Researcher: The target is a bacterial peptidase C39 domain-containing protein.

Target sequence: MIKTYICVKQHDTTDCGAACLATVARAHGLRIPVTTIRQYAGTDRRGTNVLGMIEAAQHLGFEAKGVKGKLDALGQIPLPSIAHVTNGSLQHYVVIHRVTAKHITVADPARGIVKQTRDEFAAIWSGVLILLTPSATFRAGDQSVSVWRRLHSWRPCFSCCWVSP

Starting minibinder: QYSLWRYILRYMVRNDKATAELEPGEIEEILRLAENSDDPRARRQAKRFKKTGKFKIYFEPVDQ

Computed backbone of the complex, before any changes:
Amino acid sequence: MIKTYICVKQHDTTDCGAACLATVARAHGLRIPVTTIRQYAGTDRRGTNVLGMIEAAQHLGFEAKGVKGKLDALGQIPLPSIAHVTNGSLQHYVVIHRVTAKHITVADPARGIVKQTRDEFAAIWSGVLILLTPSATFRAGDQSVSVWRRLHSWRPCFSCCWVSP
Amino acid sequence: QYSLWRYILRYMVRNDKATAELEPGEIEEILRLAENSDDPRARRQAKRFKKTGKFKIYFEPVDQ
């Protein structure tokens, strides 16, 4: 059976971290917009640092910790988890979905699902991971923007206008 | 799989430590919590960890 991997795509280069968190959340049954996660993480024009990633993960109901390790450490991490990688001078995040003896399968919010050899991953990996597991407060559900209905109704109090999402 | 990791990661977060920083007594505490859990998979993984005597993953803290 071919396994289908979740990959939430980034909208631009600044929200790869938030997209990775959305991927991990969806893997645990929580659908949440990337834009909401950006707010939790304090994403700015340069992206999201590890502290912001951890804070956002905690908002989503995960236990999360940034750690540094070597390639052989990947065999026994909780999956999915998030890896910090480099692309030339740009910093980037990907989700690790699967680790085998020869390959690492990632969800790259810029490219989709990518299966890499361990050497290919090692060449771009900074050694930093954000490990995640659901905490006792984690709740699955759907927090998508689509619950924001287009309505014919108006705000009758102060305003005669309405806002589309 | 990941049942033991829930206890490892919770401990790491609560105590602001990576696995490389864990003392033997702290590892014993994590294993004790997992062995006393309602999750039979976590209990089994904790027993397996004690049998092998090795924590194969050496994670260091990340500077913040």
């Amino acid at each position: 059976m071919i396994k289908t991997y979740i990959c939430v795509k980034q909208h631009d280069t600044t929200d790869c971290g938030a997209a990775c968190l959305a991927t991990v959340a969806r893997a645990h049954g929580l659908r949440i917009p990337v834009t909401t996660i950006r707010q939790y993480a304090g994403t700015d024009r340069r992206g999201t640092n590890v502290l912001g990633m951890i804070e956002a993960a905690q908002h989503l109901g995960f236990e999360a910790k940034g750690v540094k390790g070597k390639l052989d450490a990947l065999g026994q991490i909780p999956l999915p988890s998030i890896a910090h990688v480099t692309n030339g001078s740009l910093q980037h995040y990907v989700v690790i979905h699967r680790v085998t003896a020869k390959h690492i399968t990632v969800a790259d919010p810029a490219r989709g699902i990518v299966k890499q050899t361990r050497d290919e991953f090692a060449a771009i990996w900074s050694g930093v991971l954000i490990l995640l597991t659901p905490s006792a407060t984690f709740r699955a559900g759907d927090q998508s923007v689509s619950v924001w209905r287009r309505l014919h109704s108006w705000r009758p109090c102060f305003s005669c206008c309405w806002v589309s999402p | 799989q990941y049942s033991l990791w829930r206890y490892i990661l919770r401990y790491m977060v609560r105590n602001d430590k990576a696995t490389a920083e864990l003392e033997p007594g702290e590892i014993e505490e994590i294993l004790r919590l997992a062995e006393n859990s309602d999750d039979p998979r976590a209990r089994r993984q904790a027993k397996r960890f004690k049998k092998t005597g090795k924590f194969k993953i050496y994670f260091e803290p990340v500077d913040q």

Modeller: All structures and binding effects here are computed, and would take experiments to confirm.

Researcher: The first step changes the binder's Gln64 to Arg. What does the glutamine touch?

Modeller: It ends the chain and makes no lasting contact with the target. Predicted affinity is essentially unchanged. Arginine finds no steady partner either, so its charge probably has little to act on. The starting design remains the running best.

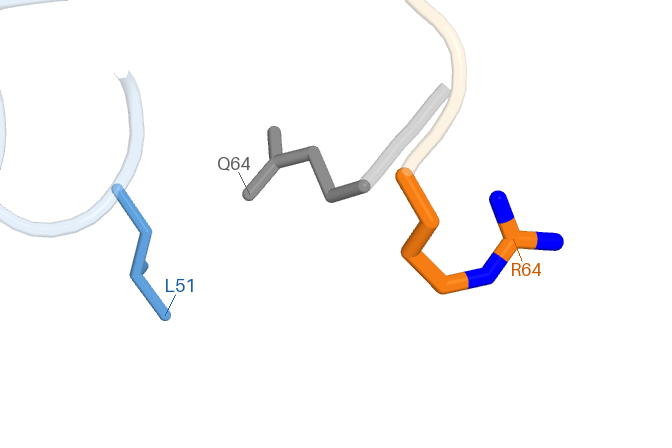
Gln64 to Arg near the target's Leu51, with the old side chain gray, the new one orange and target residues blue. These views use one predicted model apiece and draw its polar contacts as dashes; some don't hold up in repeat predictions, and the text doesn't count them.

Researcher: What about Ile57 to Ser, in the binder's final loop?

Modeller: Ile57 rests against the target's Gln76. The modelled interaction gets weaker. Serine loses that contact and the binder shifts: its Arg6 gains a salt bridge to the target's Glu63, but its Trp5 loses a hydrogen bond to the target's Gln76 backbone and contact with Leu131. A small polar residue may be too little to brace this loop.

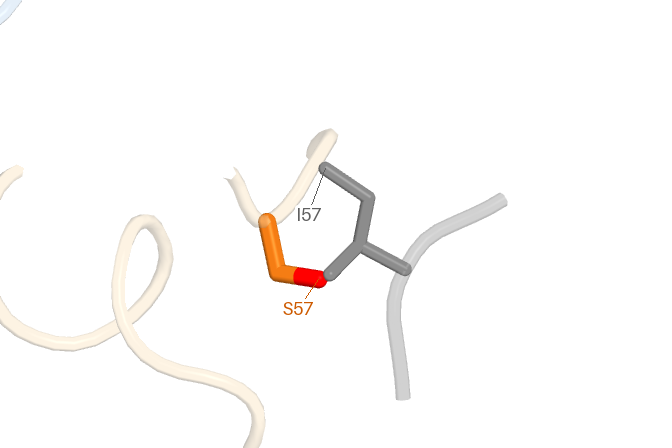
Ile57 to Ser, with the old binder laid onto the new pose.

Researcher: Next are Lys17 to Arg and Phe59 to Tyr, together.

Modeller: Both are loop residues. Lys17 grazes the target's Lys65, while Phe59 lies on a hydrophobic patch formed by the target's Val67, Gly69, Ala73, Ile77, Leu129 and Leu131. Predicted affinity is far lower, and the binder cannot be placed reliably. Burying tyrosine's hydroxyl in that patch could be costly, but either change might be responsible.

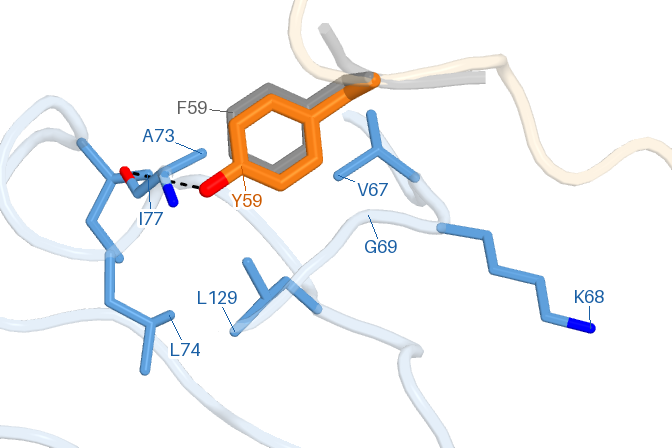
Phe59 to Tyr among the target's Val67, Ala73, Ile77 and Leu129.

Researcher: And Ile57 to Leu?

Modeller: This again replaces the side chain lying against the target's Gln76. The variant is expected to be a much weaker binder, with no dependable pose. Leucine matches isoleucine in size and greasiness but branches farther from the backbone, so shape seems to matter here. The running best keeps Ile57.

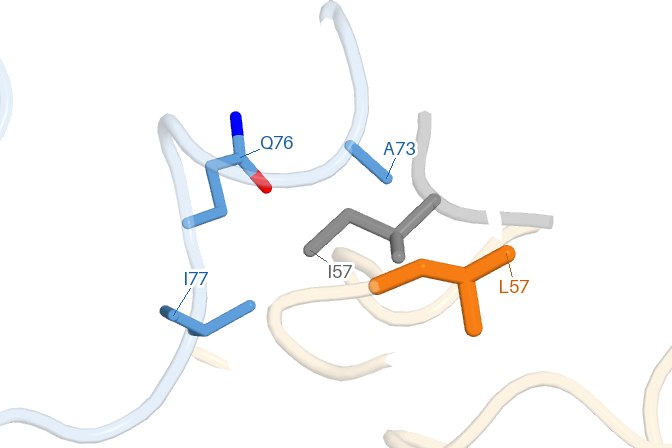
Ile57 to Leu, laid onto the earlier pose beside the target's Ala73, Gln76 and Ile77.

Researcher: What happens with Asp16 to Tyr?

Modeller: Asp16, in the loop after the binder's first helix, forms a salt bridge with the target's Lys65. Predicted affinity is lower. Tyrosine only brushes the lysine, and a neutral ring probably cannot make up for the lost charge pair. The aspartate stays.

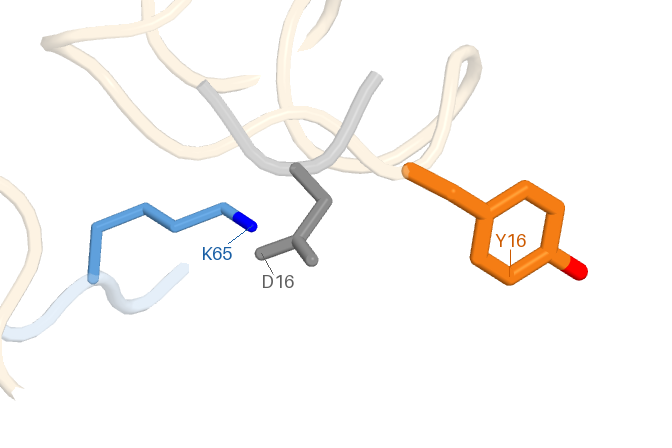
Asp16 to Tyr beside the target's Lys65.

Researcher: Now Arg10 to Glu with Ala18 to Leu.

Modeller: Arg10, on the first helix, lightly touches the target's Glu63, and Ala18, in the following loop, skims the target's Lys65 and Val67. The modelled interaction gets far weaker, leaving no trustworthy arrangement. The new glutamate might repel Glu63, or leucine might crowd the loop; the pairing prevents telling which.

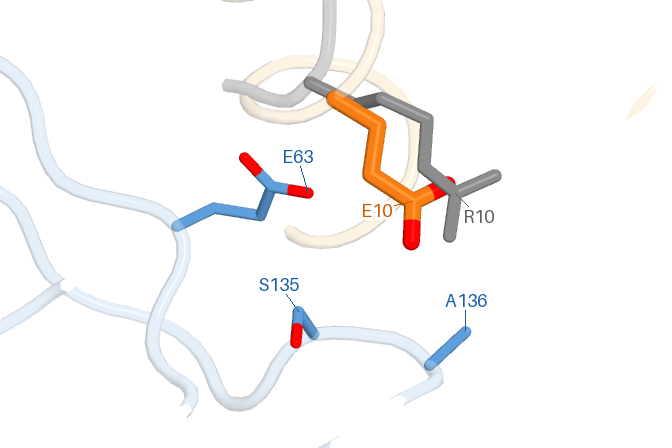
Arg10 to Glu near the target's Glu63, Ser135 and Ala136.

Researcher: How does Tyr2 to Asn fare?

Modeller: Tyr2 sits just before the first helix, against the target's Ile77. With asparagine, the design is expected to be a stronger binder. Asn2 contacts the target's Pro78 and hydrogen-bonds to the backbone of Leu79. A short amide plausibly suits this exposed stretch of backbone better than a large ring does. This becomes the running best.

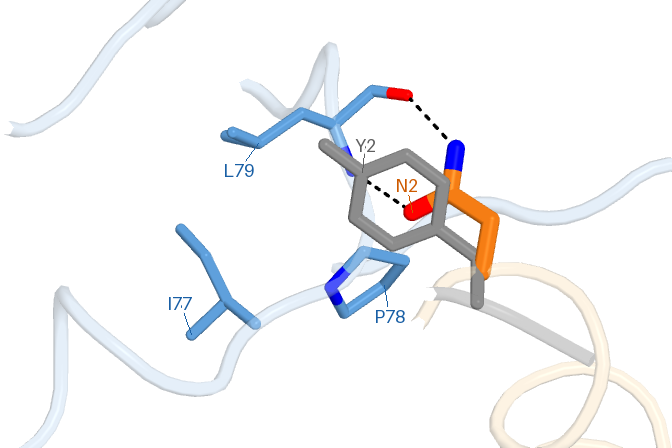
Tyr2 to Asn beside the target's Ile77, Pro78 and Leu79.

Researcher: On that design, what about Val62 to Glu?

Modeller: Val62, in the binder's tail, lies against the target's strand at Gly66 and Val67. Predicted affinity hardly moves. Glutamate keeps those contacts and also reaches the target's Val50 and Val128. Its methylene groups may stand in for valine, but the extra reach brings no evident benefit, and the running best retains Val62.

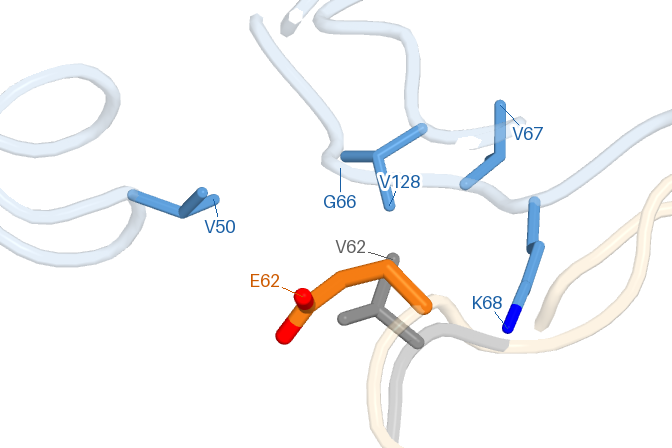
Val62 to Glu near the target's Val50, Gly66, Val67 and Val128.

Researcher: Then Asn2 to Gln together with Leu9 to Ala.

Modeller: Asn2 holds the target's Pro78 and Leu79, while Leu9 extends from the first helix onto the target's Glu63, Leu131, Leu132 and Thr133. The modelled interaction becomes much weaker. Neither replacement keeps a steady contact, and the binder moves, pulling its Trp5 off the target's Ile77 and its Met12 off Lys65. Losing leucine's hydrophobic bulk is a likely cause, though the longer amide could contribute.

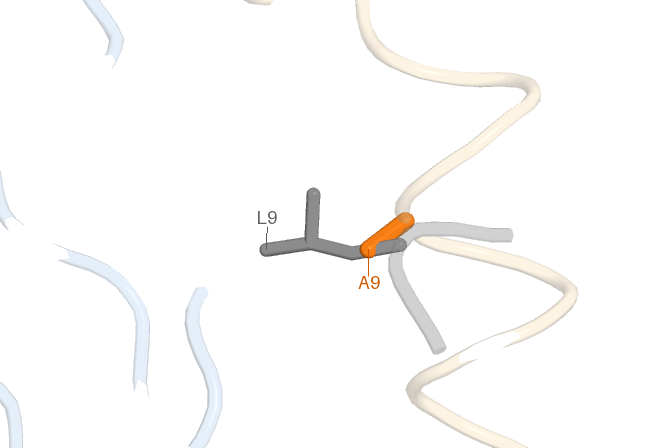
Leu9 to Ala, with the old binder laid onto the new pose.

Researcher: What about Lys17 to His with Ala18 to Met?

Modeller: Both loop residues just reach the target's Lys65, and Ala18 also grazes Val67. This version is expected to be a far weaker binder, and its placement is uncertain. Such light contacts do not explain the drop. One or both changes may disturb the loop that presents Asp16.

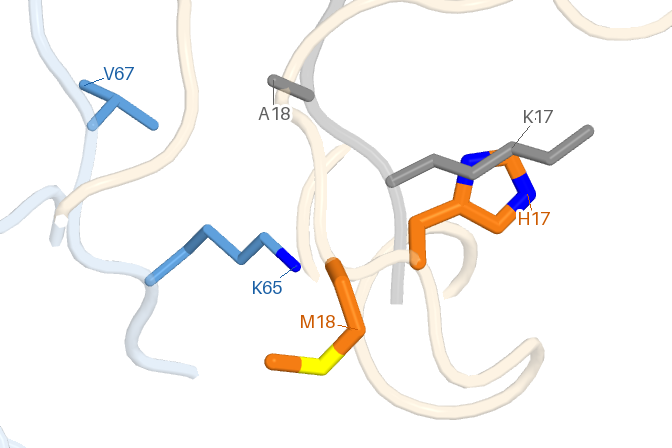
Lys17 to His and Ala18 to Met near the target's Lys65 and Val67.

Researcher: And Pro61 to Asp?

Modeller: Pro61 makes glancing contact with the target's Lys68 and follows the binder's Glu60, whose backbone hydrogen-bonds to that of Lys68. Predicted affinity is lower, even though Asp61 forms a salt bridge with the target's Lys65. Proline restricts the backbone and may hold the tail in a shape worth more than the new charge pair.

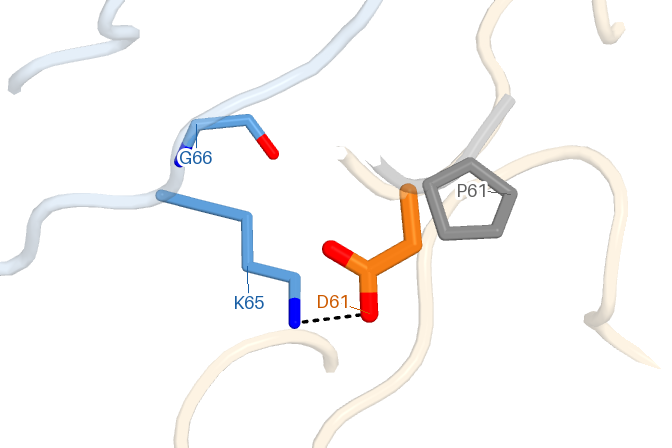
Pro61 to Asp beside the target's Lys65 and Gly66.

Researcher: What does Trp5 to Tyr do?

Modeller: Trp5, on the first helix, nestles against the target's Gln76, Ile77, Pro78 and Leu131 and hydrogen-bonds to the Gln76 backbone. The modelled interaction gets far weaker. Tyrosine merely skims Gln76, and the binder shifts, breaking the bond from its Asn2 to the target's Leu79. Tryptophan offers a broad ring and an NH donor together, a geometry tyrosine apparently cannot reproduce.

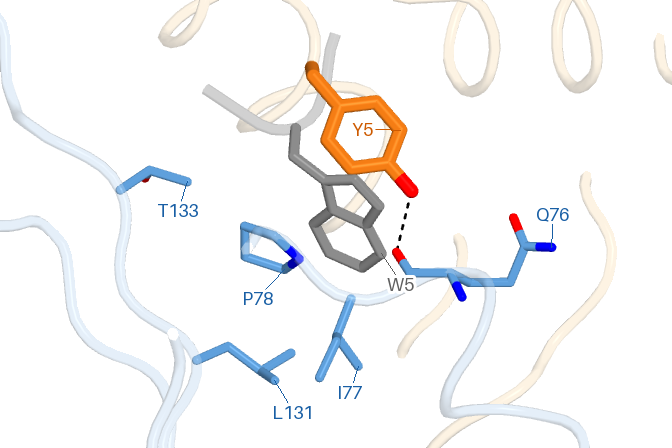
Trp5 to Tyr among the target's Gln76, Ile77, Pro78, Leu131 and Thr133.

Researcher: Next, Lys17 to Ser with Ile57 to Thr.

Modeller: Lys17 brushes the target's Lys65, and in the running best Ile57 meets both Ala73 and Gln76 of the target. Predicted affinity is much lower, with no reliable pose. Threonine branches like isoleucine but is smaller and polar. A need for both shape and hydrophobic bulk would fit all the position 57 variants, although Ser17 may share the blame.

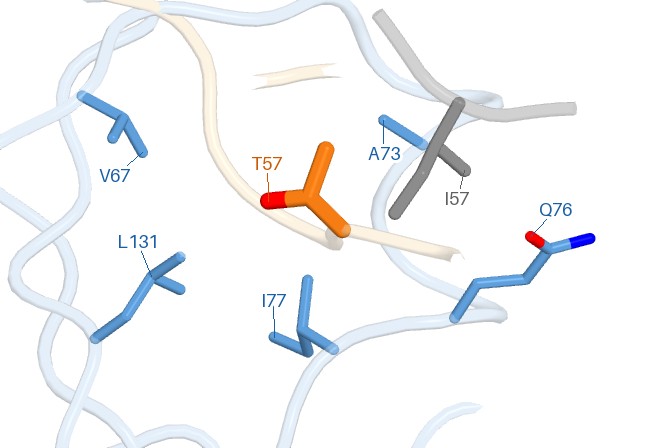
Ile57 to Thr, laid onto the earlier pose near the target's Ala73, Gln76 and Ile77.

Researcher: How about Leu22 to Phe?

Modeller: Leu22 lies in the loop between the binder's first two helices and has no persistent target contact. The modelled interaction gets stronger. Phenylalanine stays off the target too, so contacts do not explain the gain; the ring might help the binder's own fold. The running best now carries Asn2 and Phe22.

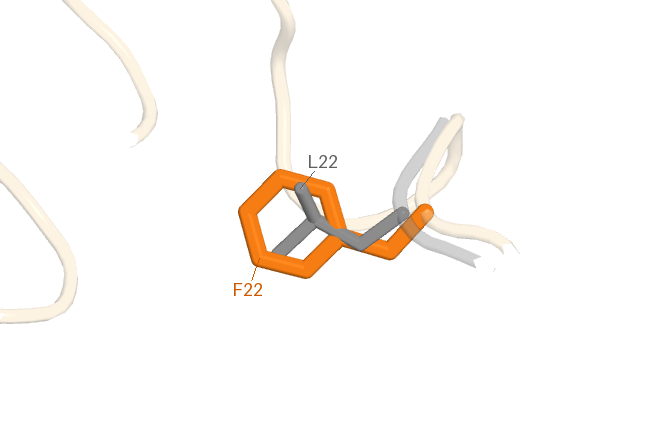
Leu22 to Phe, with no target residue close enough to show.

Researcher: And Pro61 to Ser?

Modeller: In the current running best, Pro61 has no stable contact with the target. The serine variant is expected to be a much weaker binder and cannot be positioned with confidence. Like aspartate, serine frees the backbone, which supports the idea that proline's contribution is to shape the tail.

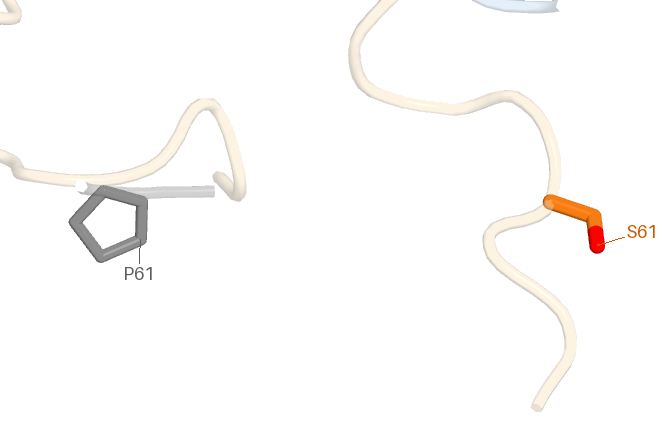
Pro61 to Ser, laid onto the earlier design's pose.

Researcher: What about Val62 to Pro?

Modeller: Val62 now touches the target's Gly66, Val67 and Val128. Predicted affinity is far lower. Proline retains only Val67, and the binder's Phe59 loses hold of the target's Gly69 and Leu129. Since glutamate is tolerated here, the trouble is probably proline's constrained backbone bending the tail away from the target's strand.

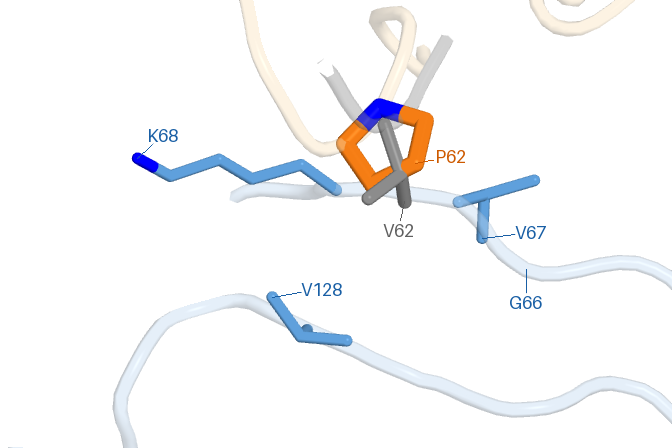
Val62 to Pro beside the target's Gly66, Val67, Lys68 and Val128.

Researcher: Now Glu26 to Asp with Phe59 to Leu.

Modeller: Glu26, on the second helix, makes no regular target contact, while Phe59 covers the target's Val67, Gly69, Ala73, Ile77 and Leu129. The modelled interaction gets stronger. Asp26 remains away from the target and Leu59 keeps only Val67, so the contacts do not account for this. A smaller nonpolar residue may let the loop settle more easily, but neither change can be credited alone. Both join the running best.

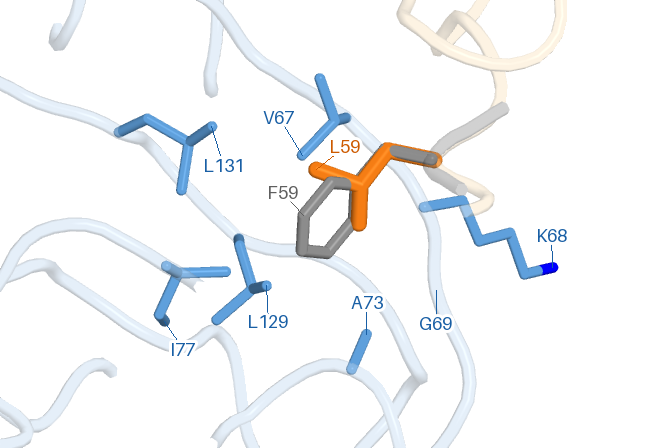
Phe59 to Leu near the target's Val67, Ala73, Ile77, Leu129 and Leu131.

Researcher: Which design comes out best overall?

Modeller: That last one, combining Tyr2 to Asn, Leu22 to Phe, Glu26 to Asp and Phe59 to Leu. Its predicted affinity is far higher than the starting design's, and its interface is modelled with confidence.

Final sequence: QNSLWRYILRYMVRNDKATAEFEPGDIEEILRLAENSDDPRARRQAKRFKKTGKFKIYLEPVDQ

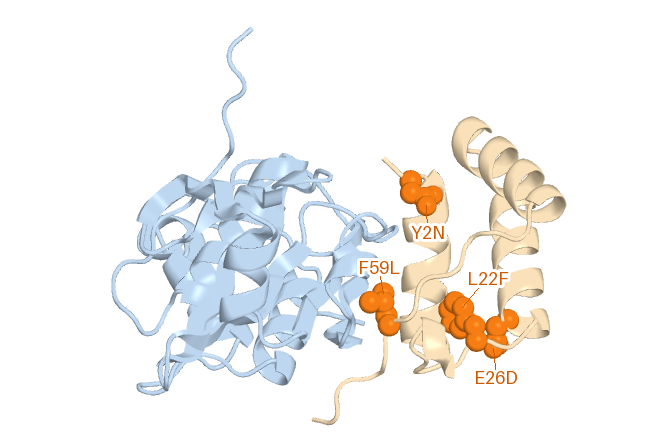
The final complex, with the target pale blue, the binder pale orange and the changed side chains as orange spheres.

Researcher: So what does this target want from a binder?

Modeller: The predictions favor a helix and an extended tail sharing the work. On the helix, Trp5 supplies a large ring and a hydrogen bond at the target's Gln76 to Pro78, and Leu9 supplies hydrophobic bulk at Leu131 to Thr133. The binder's Arg10 meets the target's Glu63, while its Met12 and negatively charged Asp16 engage Lys65. Asparagine is favored over tyrosine at position 2, though its contacts are not among those of the final interface.

In the tail, the predictions favor Ile57 against the target's Gln76, a nonpolar residue at 59 over Val67, and Glu60 pairing backbone to backbone with Lys68. Proline suits position 61, while 62 accepts valine or glutamate along the target's Gly66 and Val67. Away from the interface, Phe22 is also preferred.

They argue against shrinking Trp5, replacing Ile57 or Pro61, removing Asp16's charge, or putting proline at 62. Alanine at 9, glutamate at 10, tyrosine at 59 and changes at 17 or 18 also warrant caution, though these appear only in pairs. Extra contacts alone do not ensure higher predicted affinity on this surface.